Fitting a Minibinder to an IclR-Type Helix-Turn-Helix Protein

How does a small helical protein cover a surface that is oily in some places and charged in others? Burying hydrophobic side chains is generally favorable, but polar groups that lose their water need new partners. Our target, an HTH iclR-type domain-containing protein from Hyphomicrobiales, poses this problem across several helices and their neighboring loops.

Target sequence: MLLDLRRLVVARNRPSEETFIQFAVRLGEYEGRPVNAAEIAEMANMPRTSVIRHLNVLEARGRIRADKIGRRVVRRPPQEDFPENKEFYLELERIVRRACSALSRMDTLAARHKE

Starting minibinder, 74 residues: GFASIRRRSEAMLDAAREASSPEERRRILKAGSRGVLPAVRRELRRAERRGNRAAVDALQELLDAFAFIVEYLQ

Backbone model:
């Protein structure tokens, strides 16, 4: 439960809630089944009110958009991309490779300890 | 350390690119992510204690991606 976020500000080794929500939004779009706040809350194992707060922030920042399909308000990426089987996995790969490149640079700096 | 995490993560991605089907790609990604996550969590804690913000940022990105793969990728 995230009711005590301030008490958890030093909590480590937890996935970023905002990033999980963005991944859930992107996965829903990739699968052709965009998700609403309740579905995201279920996927992320988070209180619905917390998800709604994150969604409002992400929408205000232009990171996602709301789209009404009948009575459902779903969340989708801000850019219209054609659904492709590979785009979600390409984005994951890009993120991982970028992070690995950053770690490699830090190993180079750490090597200065070797004399 | 960082080198081990990097090598294992990149090997997983390379193997996933060579997968013969989307199902095999998914299996490779889940297994690799599950295998490397403990090291990512340990190094993240270490980087946080040391105040290494660049490492924290990079390791957090890996944690987010790998945890999502393990938990939500069918």
């Amino acid at each position: 439960m995230l009711l005590d976020l301030r008490r958890l500000v030093v909590a480590r080794n937890r996935p970023s809630e905002e990033t999980f929500i963005q991944f859930a939004v992107r996965l829903g779009e990739y699968e052709g089944r965009p998700v609403n706040a309740a579905e995201i809350a279920e996927m992320a194992n988070m209180p619905r009110t917390s998800v709604i707060r994150h969604l409002n922030v992400l929408e205000a920042r232009g990171r996602i958009r709301a789209d009404k399909i009948g009575r459902r308000v779903v969340r989708r990426p801000p850019q219209e991309d054609f659904p492709e089987n590979k785009e979600f996995y390409l984005e994951l790969e890009r993120i991982v490779r970028r992070a690995c490149s950053a770690l490699s640079r830090m190993d180079t700096l750490a090597a200065r300890h070797k004399e | 350390g960082f080198a081990s995490i990097r090598r294992r993560s990149e090997a997983m991605l390379d193997a996933a690119r060579e997968a013969s089907s989307p199902e095999e790609r998914r299996r490779i990604l889940k297994a690799g992510s599950r295998g490397v996550l403990p090291a990512v969590r340990r190094e993240l804690r270490r980087a946080e204690r040391r105040g290494n913000r660049a490492a924290v940022d990079a390791l957090q990105e890996l944690l987010d991606a790998f945890a999502f793969i393990v938990e939500y990728l069918q």

Every structure and binding effect discussed here is computed, and none has been measured. At each step a script edits the parent sequence, meaning the best design so far. Edited residues always belong to the binder.

Step 1. Is the Phe2Tyr + Asp64Met variant predicted to be a stronger or weaker binder than the parent sequence?

Result: Weaker. Tyr2 keeps phenylalanine's contacts with target Leu103, Met106 and Asp107. On binder helix 3, Asp64 lies against target Ser16 and Thr19 and hydrogen-bonds to the Ser16 backbone, whereas methionine finds no lasting partner. That looks like the costlier edit.

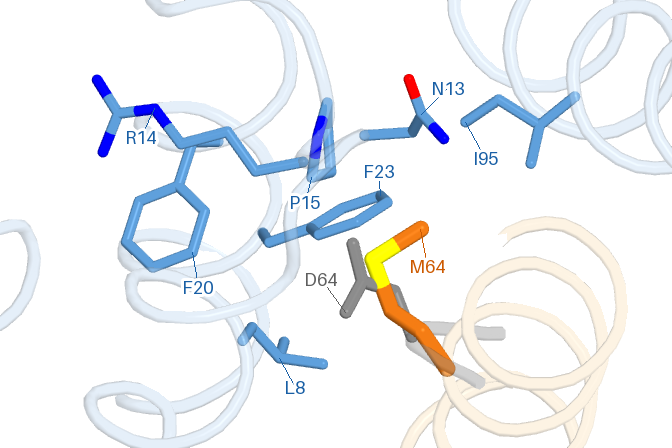
Asp64Met, with the old side chain gray, the new one orange, and target residues including Arg14, Pro15 and Phe20 blue. In every panel, a dashed line is a polar contact in that particular model; some don't hold up in repeat predictions, and the text doesn't count them.

Step 2. Imagine a binder that differs from the parent sequence only by Arg45Met + Leu63Arg. How would its predicted affinity compare?

Result: Roughly unchanged, so the parent sequence stays. Met45 gives up arginine's contact with target Asn13, and Arg63 merely grazes Asn13 and Arg14 of the target, where leucine rested. Neither original contact seems essential.

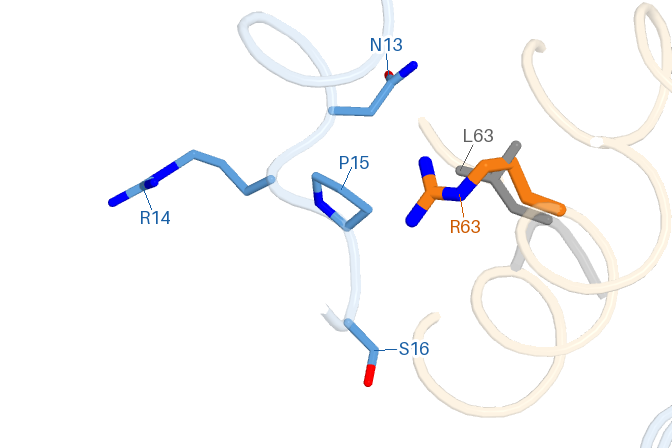
Leu63Arg beside target Asn13, Arg14, Pro15 and Ser16.

Step 3. After Ala55Glu + Leu62Met + Leu63Ile + Phe68Met, is the binder expected to bind more or less avidly?

Result: Far less avidly, it seems, and it cannot be placed reliably. In the parent sequence, Phe68 nestles among target Phe20, Phe23, Ala24, Leu27 and Phe88, Leu62 meets target Val96 and Ala99, and Ala55 meets target Met106. Disturbing this hydrophobic packing is a plausible cause, though no single edit can be blamed.

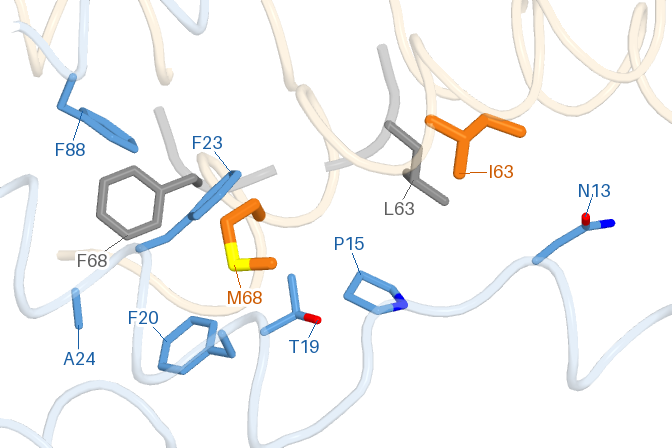
Phe68Met and Leu63Ile with target Asn13, Phe20, Phe23 and Phe88.

Step 4. Does Phe2Leu + Arg17Tyr + Ala54Phe + Leu62Tyr undermine the parent sequence's predicted binding?

Result: Yes, severely, and no trustworthy arrangement emerges. Tyr17 cannot reproduce arginine's salt bridge to target Glu93. Rings at 54 and 62 might also crowd target Met106 and Val96, respectively, but we can only infer that from the old contacts.

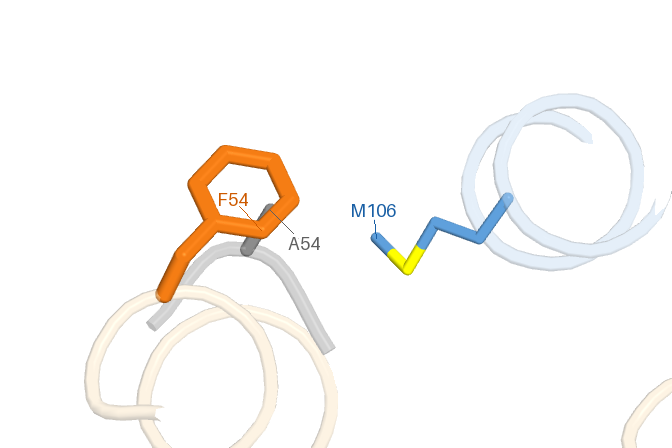
Ala54Phe near target Met106, with the variant laid onto the parent's pose.

Step 5. In which direction does Ser9Tyr + Glu48Trp + Gln60Leu + Phe68Met push computed binding?

Result: Sharply downward. The binder shifts. Position 48 trades a salt bridge with target Arg12 for contact with target Phe20, while position 60 trades a hydrogen bond to the target's Arg14 backbone for contact with its Phe23. Met68 leaves those rings and lies by target Phe88, Glu91 and Leu92. The new hydrophobic contacts apparently do not repay what is lost.

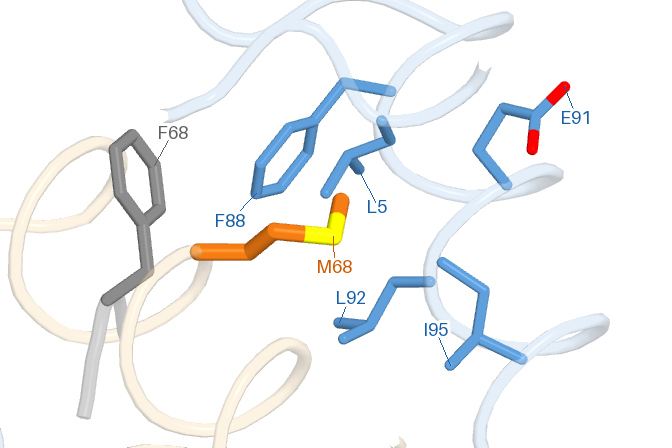
Phe68Met with target Phe88, Glu91 and Leu92, the old binder laid onto the new pose.

Step 6. What does Leu44Tyr + Arg45Asn do to the modelled strength of the complex?

Result: Nothing notable, and neither edit is kept. Where leucine only brushed target Asn13, Tyr44 rests against it and hydrogen-bonds to the target's Arg12 backbone. Asn45 also hydrogen-bonds to that asparagine. Perhaps these bonds simply replace equally good ones to water.

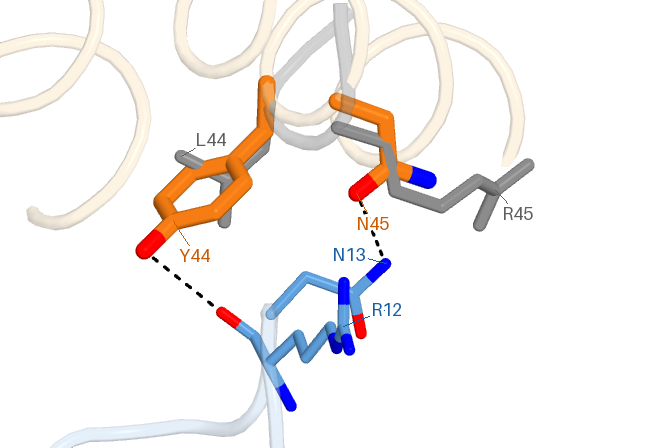
Leu44Tyr and Arg45Asn beside target Arg12 and Asn13.

Step 7. Is the Glu10Ile + Leu63Ile variant a stronger or weaker binder in the prediction?

Result: Much weaker. Position 10 exchanges target Cys100 for target Arg97, Ile63 loses hold of the target's Asn13 and Arg14, and binder Ala3 loses its backbone hydrogen bond to target Asp107. Isoleucine branches close to the backbone and may fit these sites poorly, but the two effects cannot be separated.

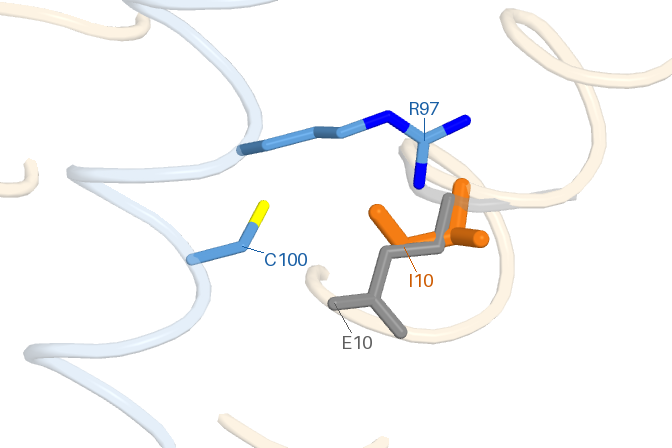
Glu10Ile with target Arg97 and Cys100.

Step 8. Picture the parent sequence with Arg25Lys + Arg41Gln + Ala67Trp + Phe68Leu. How would its computed affinity compare?

Result: Far lower. The binder moves, with Lys25 losing target Tyr89 and Gln41 losing the bond to the target's Asn13 backbone. Trp67 reaches target Leu2 instead of Phe20, and Leu68 meets only target Phe23 and Leu92. Extra bulk at 67 and a missing ring at 68 may together unseat helix 3.

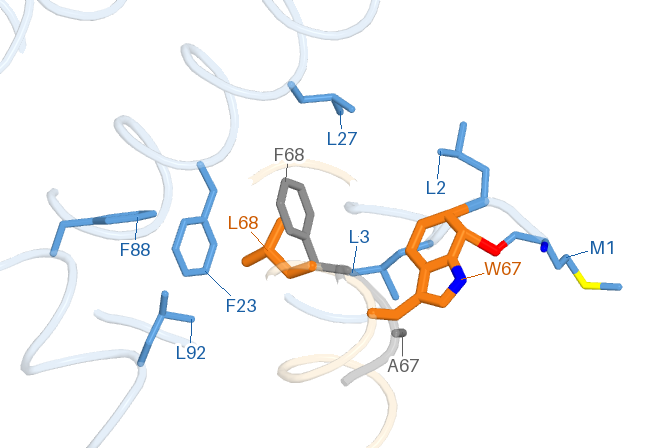
Phe68Leu and Ala67Trp with target Leu2, Phe23, Leu27 and Leu92.

Step 9. After Leu13Ala + Leu29Phe + Leu62Ala + Ala67Val, does the modelled binder hold on more or less avidly?

Result: Much less avidly, it appears, with no dependable placement. Binder Leu13 normally covers target Glu93, Val96 and Arg97, and shares that valine with binder Leu62. Trimming both leucines probably uncovers it, although the larger side chains at 29 and 67, originally facing target Tyr89 and Phe20, could contribute.

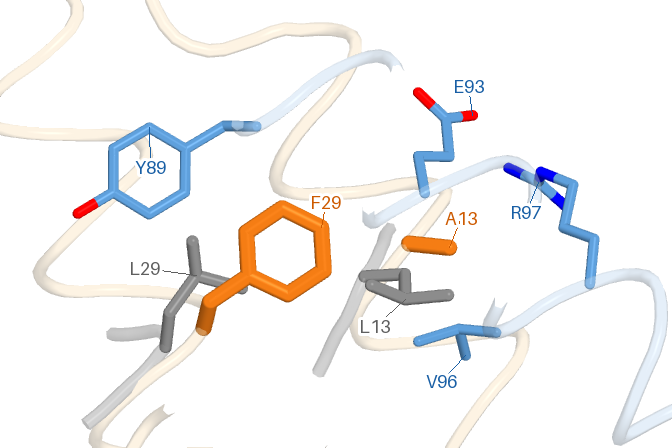
Leu13Ala and Leu29Phe with target Tyr89, Glu93, Val96 and Arg97.

Step 10. Does Phe2Trp + Leu59His undermine what the parent sequence is predicted to do well?

Result: No, it keeps pace, though it is not adopted. Trp2 retains target Leu103, Met106 and Asp107, and His59 still meets that leucine. Binder Arg6 gains a salt bridge to target Asp107 as binder Ala3 loses its bond there. This end of the interface seems to accommodate a larger ring.

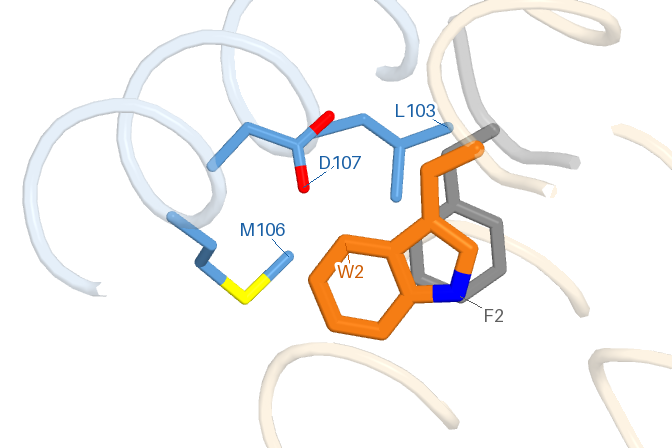
Phe2Trp beside target Leu103, Met106 and Asp107.

Step 11. Which way does Ser9Phe + Ala67His push predicted binding?

Result: Steeply downward, leaving the binder's position uncertain. In the parent sequence, Ser9 skims target Val96 and Cys100, and Ala67 sits against target Phe20. Both are small residues facing the target, so there may be too little room for a ring at one or both.

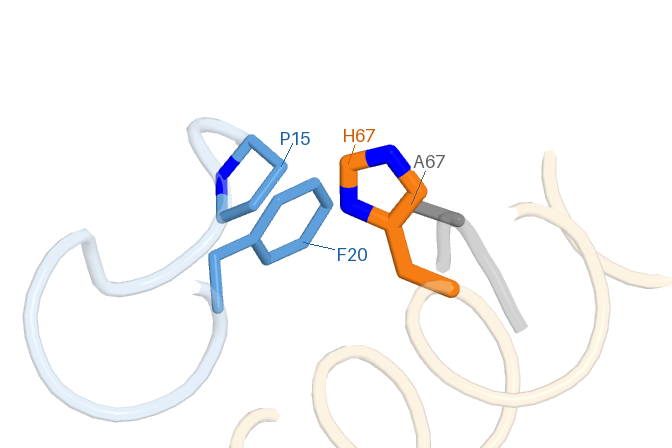
Ala67His near target Pro15 and Phe20, with the variant superimposed on the parent's pose.

Step 12. What does Phe2Leu + Glu48Lys + Leu63Ile + Asp64Glu do to the computed strength of the complex?

Result: Weakens it greatly. Leu2 keeps only target Leu103, and Ile63 only target Asn13. Reversing the charge at 48 removes the salt bridge to target Arg12. Glu64 hydrogen-bonds to target Thr19 instead of Ser16, which apparently cannot offset the combined losses.

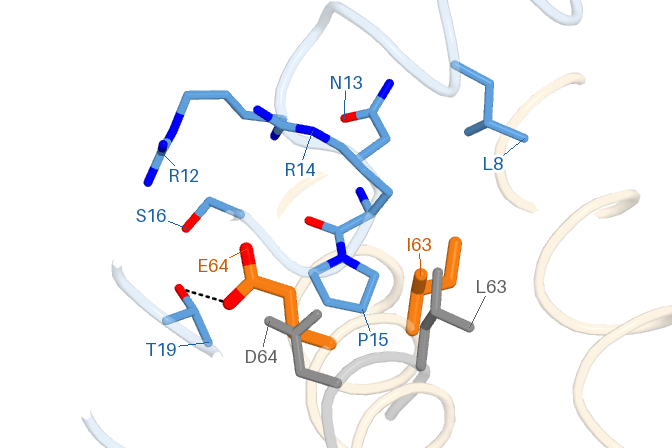
Asp64Glu and Leu63Ile with target Asn13, Pro15, Ser16 and Thr19.

Step 13. Should we expect Ser9Ala + Arg17Val + Phe68Leu + Ile69Ala to make a stronger or weaker binder?

Result: Weaker, by the prediction. Val17 loses the salt bridge to target Glu93, and in a shifted complex Leu68 retains only target Phe88. Ala9 and Ala69 keep their predecessors' partners, so suspicion falls on positions 17 and 68. Again, leucine covers less of the aromatic patch than phenylalanine does.

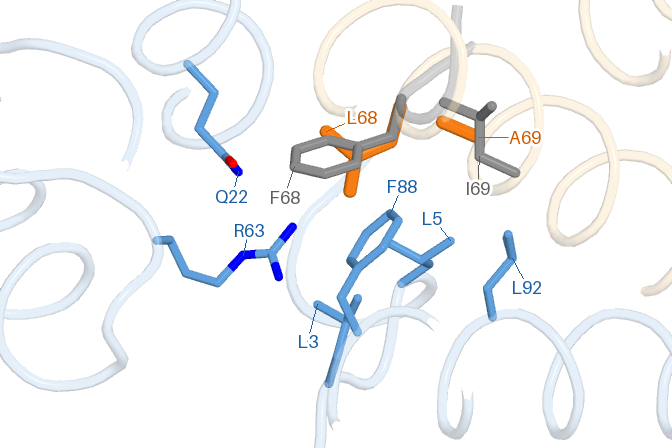
Phe68Leu and Ile69Ala with target Phe88 and Leu92, the old binder superimposed on the new pose.

Step 14. Imagine the parent sequence altered only by Glu10Tyr + Ala65Val. How would its predicted affinity compare?

Result: Higher, and this becomes the parent sequence. Tyr10 keeps glutamate's contact with target Cys100 and adds target Arg97, whose flat, charged tip can suit an aromatic neighbor. Ala65 scarcely reached target Phe23, Leu92 and Val96; valine presses against them and target Ile95, plausibly filling a hydrophobic gap. Binder Arg6 and Arg25 also gain hydrogen bonds to target Ser104 and Tyr30, respectively. The credit belongs to the pair of edits.

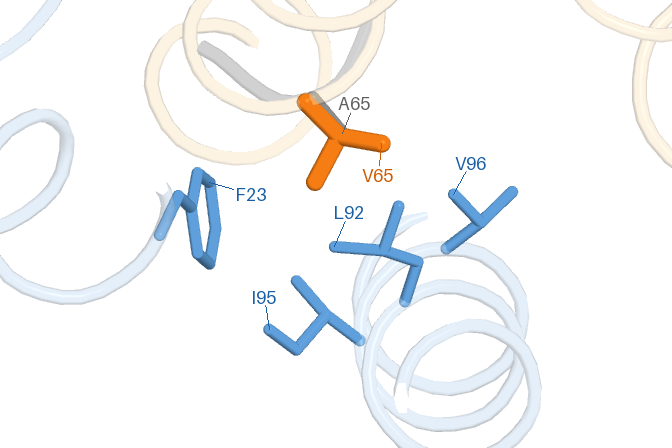
Ala65Val among target Phe23, Leu92, Ile95 and Val96.

Step 15. After Arg6Ile + Ser9Ala + Glu61Tyr + Leu63Glu, is binding predicted to be more or less avid?

Result: Far less avid, it seems. Ile6 and Tyr61 still lie against the target but forfeit, respectively, the hydrogen bond to its Ser104 and the salt bridge to its Arg98. Ala9 changes little, while Glu63 loses even leucine's light touch on the target loop. Lost polar pairings or the new charge could be responsible.

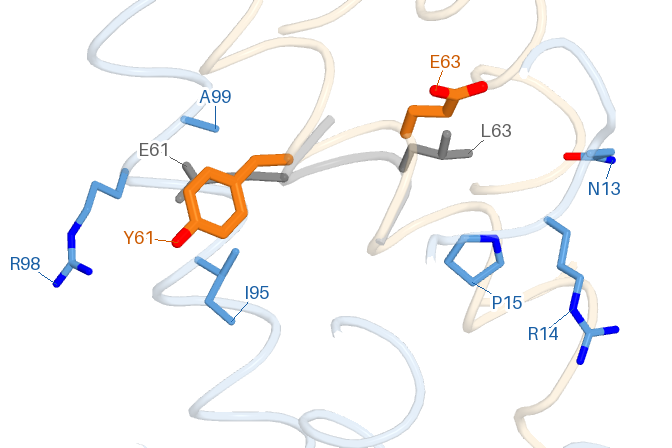
Glu61Tyr and Leu63Glu with target Asn13, Arg14, Ile95, Arg98 and Ala99.

Step 16. Does Gly1Met + Tyr72His undermine the parent sequence's modelled hold on the target?

Result: Yes, it does. Met1 makes only a glancing contact with target Asp107, where glycine had none. His72 keeps target Met43 and hydrogen-bonds to its backbone, but loses target Phe20, and the hydrogen bonds gained in step 14 disappear. The smaller ring may cover less hydrophobic surface in this setting.

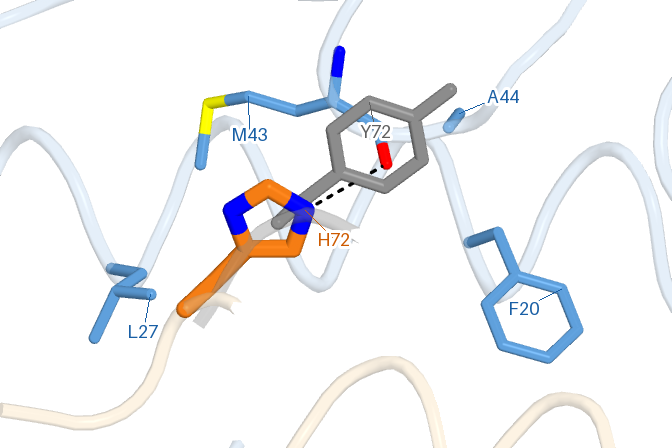
Tyr72His with target Phe20, Leu27, Met43 and Ala44.

Step 17. In which direction does Arg6Tyr + Glu61Thr + Tyr72His + Leu73Phe push predicted binding?

Result: Strongly upward, and all four edits enter the parent sequence. The binder settles into a new position. Tyr6 lies along target Cys100, Leu103 and Ser104, as isoleucine did, but also hydrogen-bonds to target Asp107. Thr61 gives up the salt bridge and meets target Asn13, Pro15 and Ala99. His72 keeps target Met43 and makes a backbone hydrogen bond to target Arg33, while Phe73 keeps target Leu27 and swaps the target's Tyr89 for Phe88. The backbones of binder Phe2 and Ala3 also bond to target Asp107.

Notice that Tyr72His and the loss of that salt bridge both appeared in losing variants. Their effects may depend on their company, or be outweighed here; no edit is isolated.

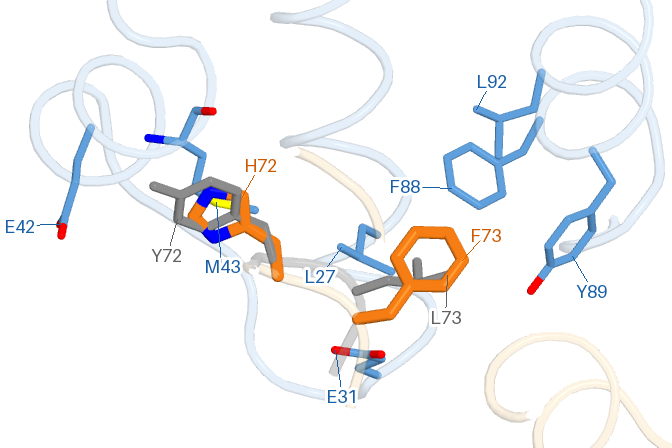
Tyr72His and Leu73Phe with target Leu27, Met43, Phe88 and Tyr89, the old binder laid onto the new pose.

Step 18. What does Ser9Leu + Leu13Ile + Asn52Glu + His72Tyr do to the predicted strength of the complex?

Result: Weakens it. Leu9 meets target Val96 and Cys100 more fully than serine did, Ile13 and Tyr72 keep the same partners, and position 52 remains out of contact. Binder Leu62 loses target Cys100, but the contacts do not clearly explain the decline.

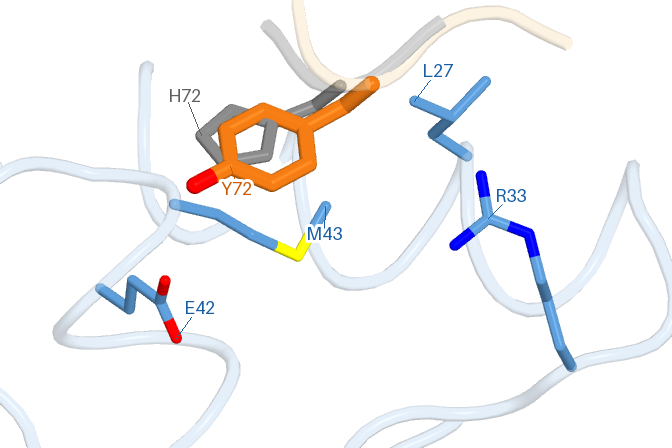
His72Tyr with target Leu27, Arg33, Glu42 and Met43.

The best design is therefore that of step 17, predicted to bind far better than the start. It carries Glu10Tyr + Ala65Val together with Arg6Tyr + Glu61Thr + Tyr72His + Leu73Phe.

Final sequence: GFASIYRRSYAMLDAAREASSPEERRRILKAGSRGVLPAVRRELRRAERRGNRAAVDALQTLLDVFAFIVEHFQ

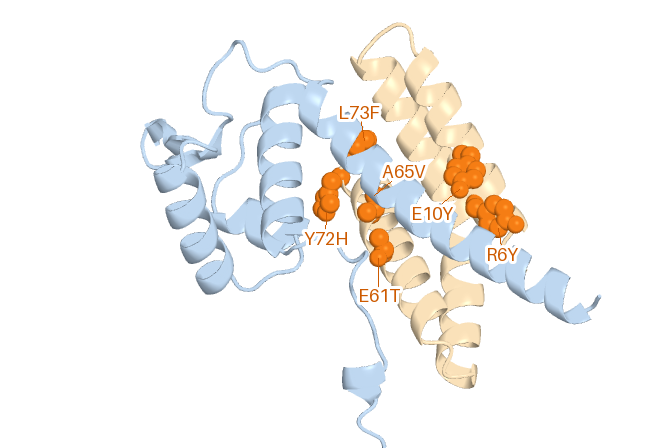
The final complex, with the target pale blue, the binder pale orange, and side chains that differ from the start as orange spheres.

So what does this target want? Along its helix from Glu93 to Asp107, the predictions favor an aromatic ring at binder position 2, tyrosines at 6 and 10, and leucines at 13 and 62. Over the target's patch of Phe20, Phe23, Leu27, Phe88 and Leu92, they favor binder Phe68, supported by hydrophobic Val65, Ile69 and Phe73. Polar partners complete the modelled fit: binder Asp14, Arg17, Arg26 and Asp64 pair with target Arg97, Glu93, Glu31 and Arg14, respectively. Binder Thr61 and His72 are supported only as part of their combination.

The predictions argue against replacing binder Phe68 or Leu62, enlarging Ala67, changing Ser9, or putting isoleucine at 63. Every variant that does so fares worse, although always alongside other edits. Extra hydrogen bonds to the target's Arg12 and Asn13 bring no computed gain. What the predictions favor overall is keeping the central hydrophobic contacts and extending them with side chains that fit the space nearby.